# Designing a minibinder against a bacterial putative nucleic acid-binding protein

The target is a putative nucleic acid-binding protein from bacteria.

Target sequence: MNIIVDTSIVLAVALEEPEKTAIVEHTSGADISAPEVLTFEIGNALSAMCRRRQLSPEQVLAVHTVTQQIPIRLLSIDITGALNIALKFNIYAYDAYFLECAHTHGHPLMTLDRRMREVAAEMGIEVLE

Starting binder sequence: HQTKAEQKRIFENLKKIAVILFGGDKKSQKKFLSAVQTLKPYNGYFSFEGIEAIMIIQAKDPERLAKAKEALKELEAQ

Predicted starting complex, target first:
């Protein structure tokens, strides 16, 4: 089974969020993919958590190490297609990159973000969980 | 690499390491062991780099973390 995951899924696993068990159950035997931007979003999110004093610098690096344990294939995206999604649904481009990736490849999307789940459903993208 | 018997032995030793890391705090011990088991399906084995990272994320006491890291290194060397 091929699955597109967003940053919320990767961090939920790495940070032991309540959703982790269900996520691992659905993803451990799957082919997991994400747009290349995932790597930068993980970095931004971890840096922001450190600035908010939710993680120490050592913990930031440790969480990043945990995210690297998840085998994720990085895919290129169609930026124009993603921008059309962002404009149509009035969402940020970074969210649209994941939606475009799932739509173009015909793969279900897994995300904890409510707005992304709503837009995916409107686009006819299968949403897992 | 790791056989089922080796994975079982490693996990039993991780239970001991959880006690080193958290003392009598059973809730924290369980959270640690659950986190380690969460990552194993992705790798098919227990990653010592991943285990150490989880220790760093969850540790509450620097001295206990240092002792747990030493115990983990000894386990890895077996």

Every structure and binding outcome here is a computed prediction, and nothing was measured.

1. The binder's Ala53, in helix 3, rests against the target's Ala62 and Thr65, while its Lys69, in helix 4, forms a salt bridge with the target's Glu58. How would you characterise the predicted outcome of A53L/K69Q? Binding is greatly impaired, and the starting design stays. The variant cannot be placed reliably on the target. Leucine may crowd a close fit, and neutral glutamine cannot form a salt bridge, so either could be responsible.

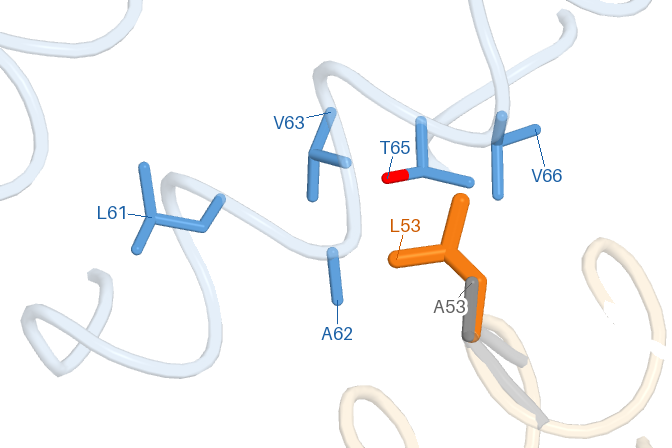
A53L laid onto the earlier design's pose near the target's Ala62 and Thr65, with the old side chain gray, the new one orange and target residues blue. In every panel, a dashed line is a polar contact in that particular model; some don't hold up in repeat predictions, and the text doesn't count them.

2. In binder helix 2, Leu39 touches the target's Val66 and Gln69. Nearby Tyr42 lies against the target's Val24, Thr27, Ser28, Ile32, Ile70 and Pro71, and hydrogen-bonds to Thr27. What happens to predicted affinity with L39M/Y42F? It holds about steady, and the pair is not kept. Met39 additionally reaches the target's Val13, but Phe42 retains only Val24, Ile70 and Pro71, and the binder's Ser34 loses its hydrogen bond to the target's Lys20. Gains and losses may cancel.

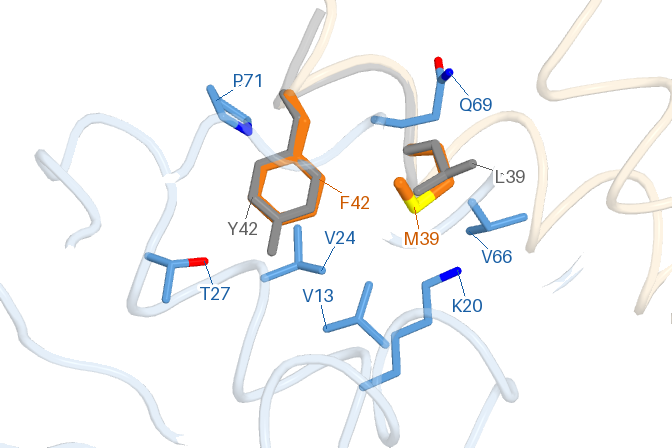
L39M and Y42F with the target's Val13, Val24, Val66 and Pro71.

3. The binder's Gln29, in helix 2, has no lasting target contact, and its Gly50, in helix 3, only grazes the target's Gln69. Should Q29K/G50A be considered a gain-of-binding variant? Yes, it is predicted to gain binding and becomes the best design so far. Lys29 still makes no lasting contact, but Ala50 settles against Gln69, and the binder's Lys31 now meets the target's Glu16. Alanine plausibly fills a small gap and steadies the helix, though neither mutation is tested alone.

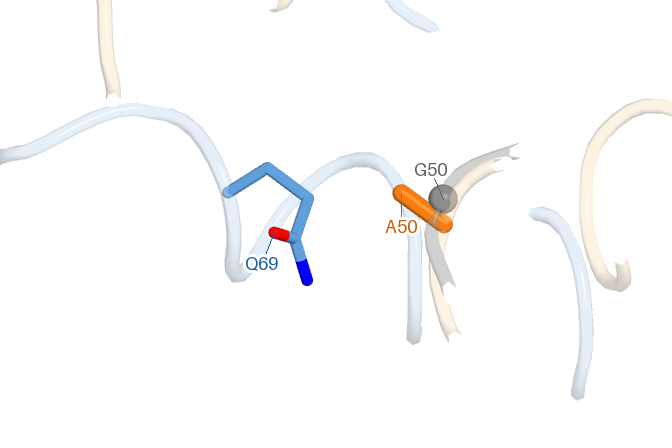
G50A beside the target's Gln69.

4. In binder helix 2, Ala35 touches the target's Glu16, while Val36 has no regular partner on the target. How does A35L/V36I affect modelled binding? It impairs it, and the pair is dropped. Leu35 keeps Glu16 and adds a backbone hydrogen bond to it, Ile36 stays out of contact, and the binder's Tyr42 loses the target's Val24. The extra bulk may shift the helix.

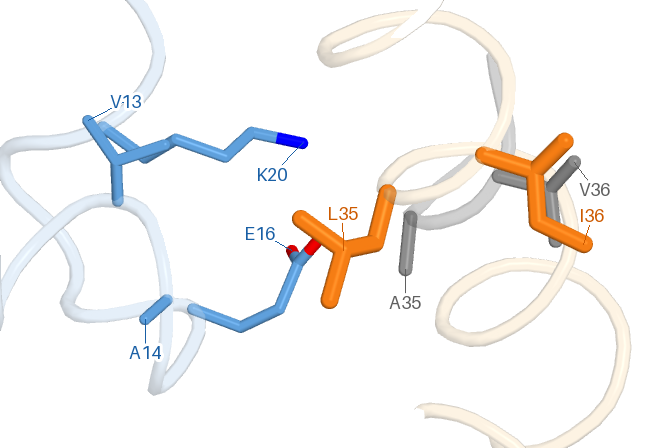
A35L and V36I near the target's Glu16 and Lys20.

5. The binder's Leu39 sits against the target's Val66 and Gln69, and its Lys69 pairs with the target's Glu58. Where does predicted affinity go with L39Y/K69L? It falls sharply, and the best design so far stands. No dependable binding arrangement emerges. The salt bridge is again impossible, and tyrosine may push a hydroxyl into a largely nonpolar site.

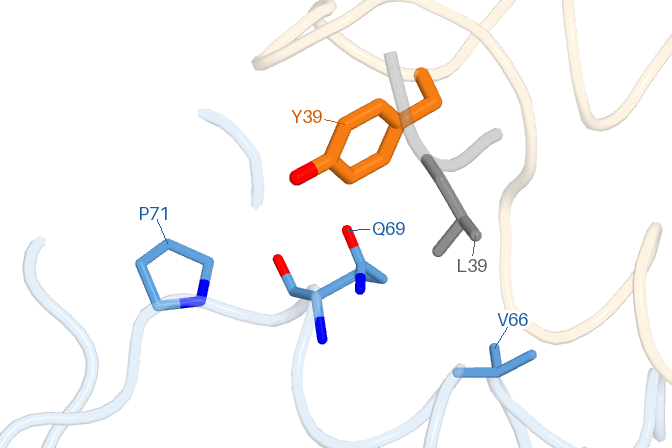
L39Y laid onto the earlier design's pose near the target's Val66, Gln69 and Pro71.

6. Besides Leu39 on the target's Val66 and Gln69, the binder has a loop residue, Ser47, that brushes that same Gln69. Is L39A/S47A a gain-of-binding variant? No, it is predicted to lose much of its binding and is discarded. Its position on the target is uncertain. Shrinking leucine probably leaves a hollow, though removing the serine hydroxyl could also matter.

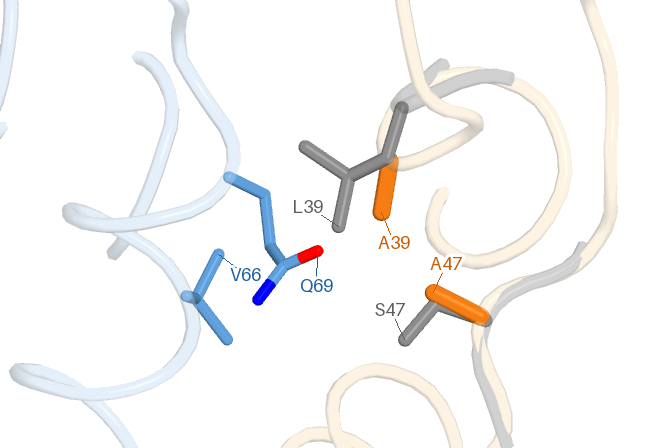
L39A and S47A laid onto the earlier design's pose beside the target's Val66 and Gln69.

7. The binder's Ser34, in helix 2, hydrogen-bonds to the target's Lys20, and its Tyr42 to the target's Thr27. What is the computed outcome of S34D/Y42F? Binding is impaired, so neither is kept. Asp34 hardly reaches Lys20 despite its opposite charge, while Phe42 keeps the surrounding contacts but loses Thr27. Giving up both hydrogen bonds may explain the decline.

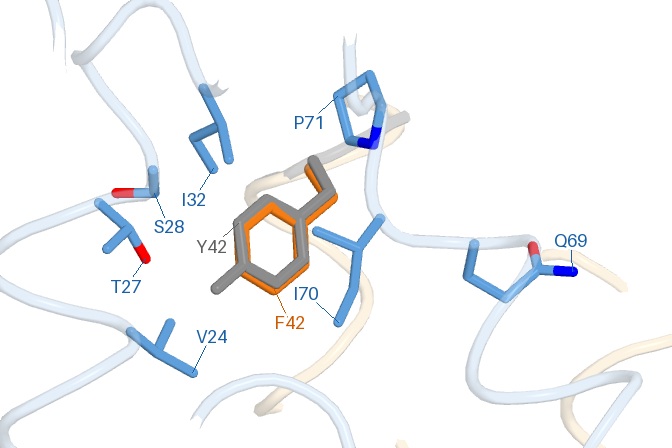
Y42F among the target's Val24, Thr27, Ser28, Ile70 and Pro71.

8. In binder helix 3, Ile57 touches the target's Ala62 and Val63 and makes a backbone hydrogen bond with its Gln59. The binder's Lys69 pairs with the target's Glu58. What becomes of predicted affinity with I57L/K69G? It falls steeply, and the variant is set aside. Leu57 still touches those residues but lacks the hydrogen bond, and the binder's Ile56 loses Gln59. Glycine gives up the salt bridge and may also loosen helix 4.

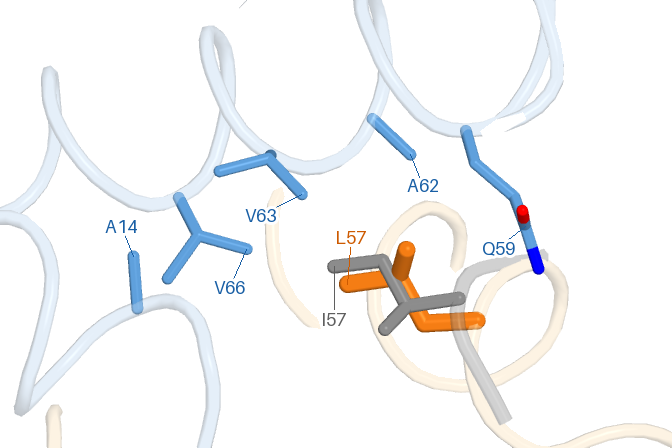
I57L with the target's Gln59, Ala62 and Val63.

9. Also in binder helix 3, Ile54 skims the target's Val66, and Ile56 lies against its Glu58, Gln59 and Ala62. Does I54L/I56V count as a gain of binding? No, it is predicted to be roughly neutral and is not carried forward. Leu54 meets Val66 more fully and Val56 keeps its neighbours, but the binder's Ala35 loses the target's Glu16 and Leu39 loses the target's Gln69. These modest nonpolar swaps appear to be tolerated.

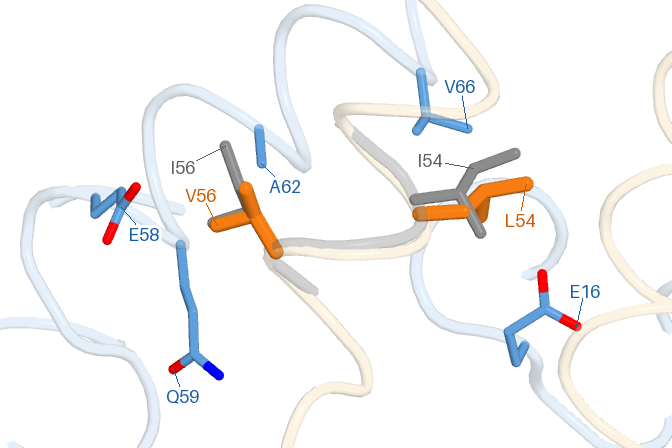
I54L and I56V with the target's Glu58, Gln59, Ala62 and Val66.

10. The binder's Glu49, in helix 3, touches the target's Thr65, and its Ile57 engages the target's Gln59, Ala62 and Val63. How would you describe predicted binding after E49H/I57M? It is severely impaired, and both are dropped. The new residues keep their predecessors' contacts, yet the binder's Lys31 and Ala35 lose the target's Glu16, and Ile56 loses Gln59. The binder may sit differently, but the contacts do not explain so large a drop.

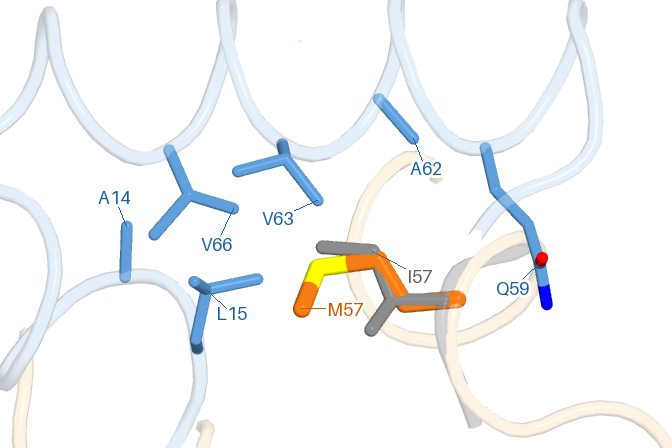
I57M with the target's Gln59, Ala62 and Val63.

11. In binder helix 2, Pro41 makes only glancing contact with the target's Ser28, and Asn43 hydrogen-bonds to the target's Gln69. What does P41L/N43Q do to predicted affinity? It rises, making this the best design so far, with Q29K/G50A retained. Leu41 rests on Ser28, and the longer Gln43 lies along Gln69 and hydrogen-bonds to its backbone. Removing proline may also regularise the helix, but the two mutations' contributions cannot be separated.

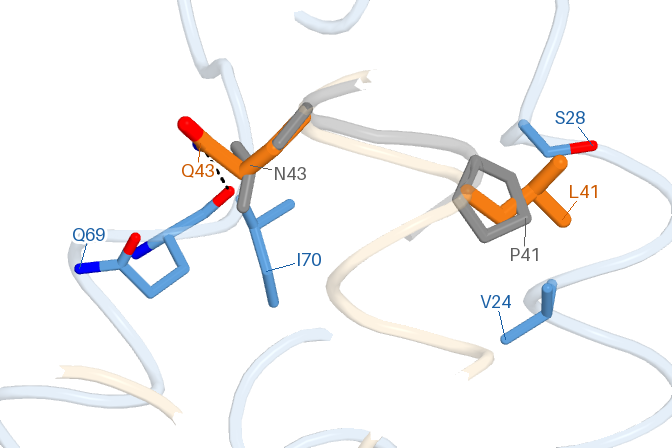
P41L and N43Q with the target's Ser28 and Gln69.

12. The binder's Leu39 touches the target's Val66 and Gln69, and its Ala50 touches that Gln69 too. Should L39H/A50S be called a gain-of-binding variant? No, it loses heavily in the prediction and is not kept. His39 retains only Val66 and Ser50 scarcely reaches Gln69, although the binder's Gln43 gains another hydrogen bond to it. More polar side chains seem to be poor substitutes for this nonpolar packing.

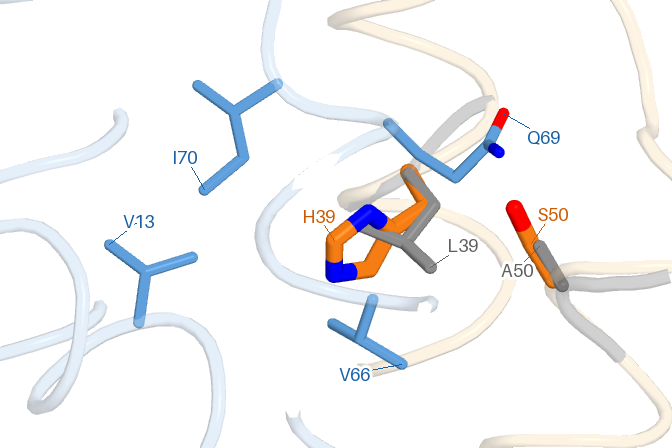
L39H and A50S near the target's Val66 and Gln69.

13. The binder's Ser34 hydrogen-bonds to the target's Lys20, while its Glu63, in helix 4, has no steady target contact. What outcome is modelled for S34D/E63K? Binding is essentially unchanged, so the best design so far remains. Asp34 again only skims Lys20, Lys63 stays out of contact, and the binder's Ala35 loses the target's Glu16. The serine's hydrogen bond appears dispensable here, with Tyr42 intact.

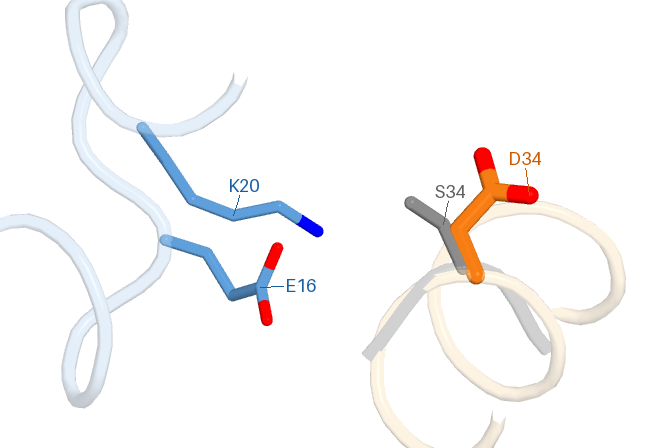
S34D near the target's Glu16 and Lys20.

14. The binder's Glu12, in helix 1, makes no lasting target contact, whereas Leu39 meets the target's Val66 and Gln69. How does predicted affinity respond to E12D/L39F? It holds about steady, and the pair is not adopted. Asp12 remains out of contact, while Phe39 adds the target's Val13 and Ile70. As with methionine, the site seems to accept a large nonpolar side chain without clear benefit.

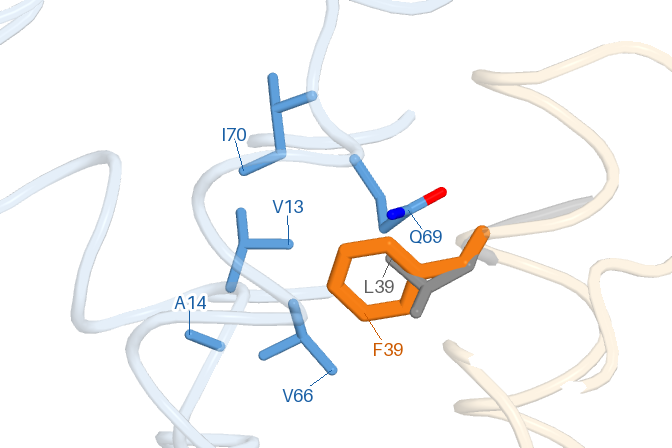
L39F among the target's Val13, Val66, Gln69 and Ile70.

15. In binder helix 3, Ala50 sits against the target's Gln69, and Ala53 against its Ala62 and Thr65. Does A50H/A53Y gain binding? No, a large loss is predicted, and both alanines stay. The rings keep those contacts, and the binder's His50 and Gln43 each add a hydrogen bond to Gln69. However, its Thr38 and Tyr42 lose the target's Val24, and Leu41 loses Ser28. The bulk probably props helix 2 away from the target.

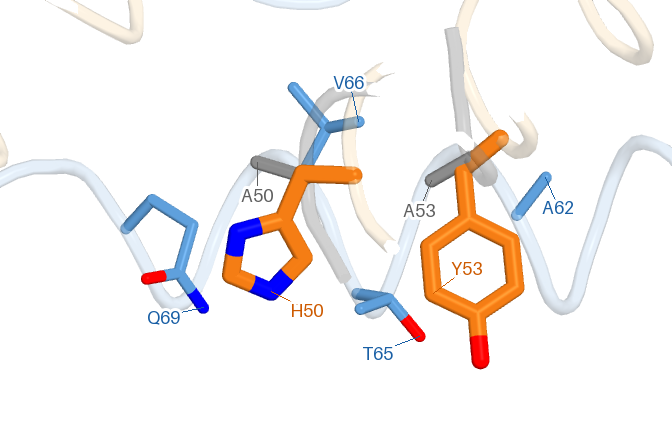
A50H and A53Y with the target's Ala62, Thr65 and Gln69.

16. The binder's Tyr42 hydrogen-bonds to the target's Thr27 amid Val24, Ser28, Ile70 and Pro71, and its Ile56 touches the target's Glu58, Gln59 and Ala62. How does Y42F/I56F fare in predicted binding? It is badly impaired and left behind. No trustworthy placement is found. Earlier Y42F variants fared less badly, suggesting that a ring at position 56 fits poorly, although the accompanying mutations differ.

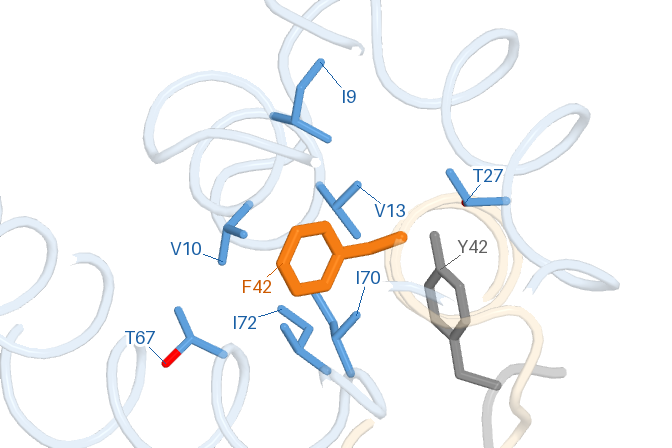
Y42F laid onto the earlier design's pose near the target's Val13, Thr27 and Ile70.

17. In binder helix 2, Thr38 hydrogen-bonds to the target's Lys20 and touches its Val24, a turn away from Tyr42 on the target's Thr27 patch. What happens to computed affinity with T38E/Y42V? It falls a long way, and neither is retained. Glu38 forms a salt bridge with Lys20, but Val42 reaches only Pro71, and the binder's Lys31, Ser34 and Ala35 lose their target contacts. The new charge pair apparently cannot make up for the missing ring.

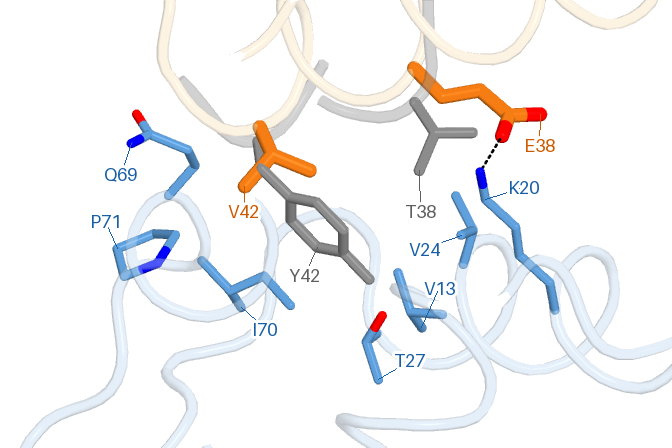
T38E and Y42V with the target's Lys20, Val24, Thr27 and Pro71.

18. The binder's Lys31, in helix 2, touches the target's Glu16, and its Tyr42 spans the target's surface from Val24 to Pro71. Is K31M/Y42M a gain-of-binding variant? No, predicted binding is far weaker, and the pair is dropped. Met31 leaves Glu16, and Met42 touches only Ile70. The binder's Gln43 and Ser47 gain hydrogen bonds to the target's Gln69, but Leu39 loses that residue and Leu41 loses Ser28. A flexible chain seems unable to cover what the flat ring does.

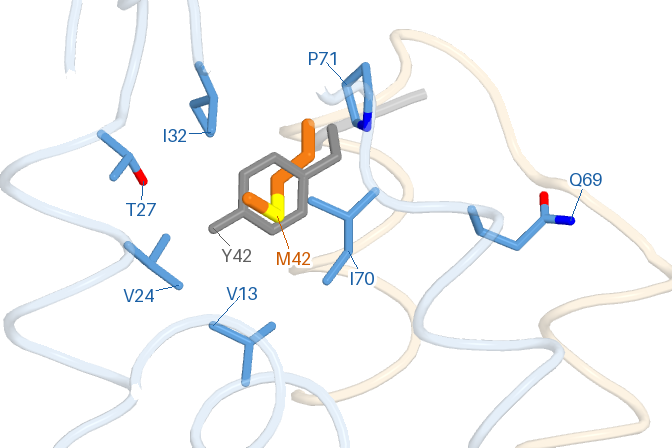
Y42M near the target's Val24, Thr27, Ile70 and Pro71.

19. The binder's Tyr42 covers the patch around the target's Thr27, while its Ile54 lightly touches the target's Val66. How would you characterise the predicted effect of Y42H/I54V? Binding is strongly impaired, and the variant is not kept. Val54 still only skims Val66, but His42 retains just Pro71. The binder's Ser34 and Thr38 lose their hydrogen bonds to the target's Lys20, and Ala35 loses Glu16. Histidine's ring is probably too small and polar for this site.

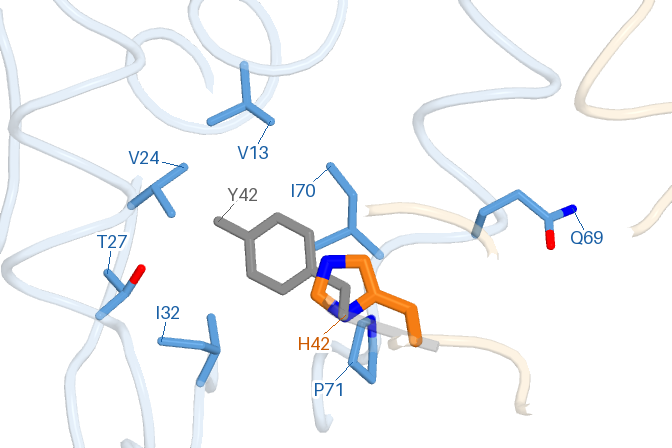
Y42H near the target's Val24, Thr27, Ile70 and Pro71.

The best design overall comes from step 11 and carries Q29K/G50A/P41L/N43Q. It is predicted to bind far better than the starting design, with a confidently modelled interface.

Final binder sequence: HQTKAEQKRIFENLKKIAVILFGGDKKSKKKFLSAVQTLKLYQGYFSFEAIEAIMIIQAKDPERLAKAKEALKELEAQ

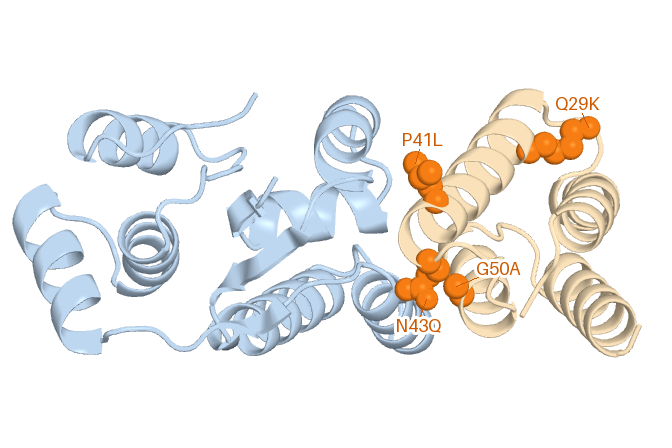
The final complex, with the target pale blue, the binder pale orange and side chains that differ from the start as orange spheres.

Because the mutations come in pairs, what this target wants from any single position is an inference. On binder helix 2, the predictions favor tyrosine at position 42, with its ring over the target's Val24, Ile70 and Pro71 and a hydrogen bond to Thr27. Variants with phenylalanine at best break even, and those with valine, methionine or histidine fare far worse. Position 39 suits a sizeable nonpolar residue against the target's Val66, such as leucine, methionine or phenylalanine, while variants with alanine, histidine or tyrosine fare poorly. Leu41 and Gln43 are favored together, meeting the target's Ser28 and Gln69. The binder's Lys31, Ser34, Ala35 and Thr38 extend the interface to the target's Glu16 and Lys20.

On binder helix 3, the predictions favor alanines at 50 and 53, close against the target's helix. They also favor isoleucine or valine at 56 and isoleucine at 57, around the target's Ala62. On helix 4, the binder's Lys69 is worth keeping opposite the target's Glu58, since every variant without it fares far worse.

The predictions argue against adding bulk where the helices meet closely, putting polar groups in place of nonpolar packing, and trading that packing for an extra hydrogen bond or salt bridge.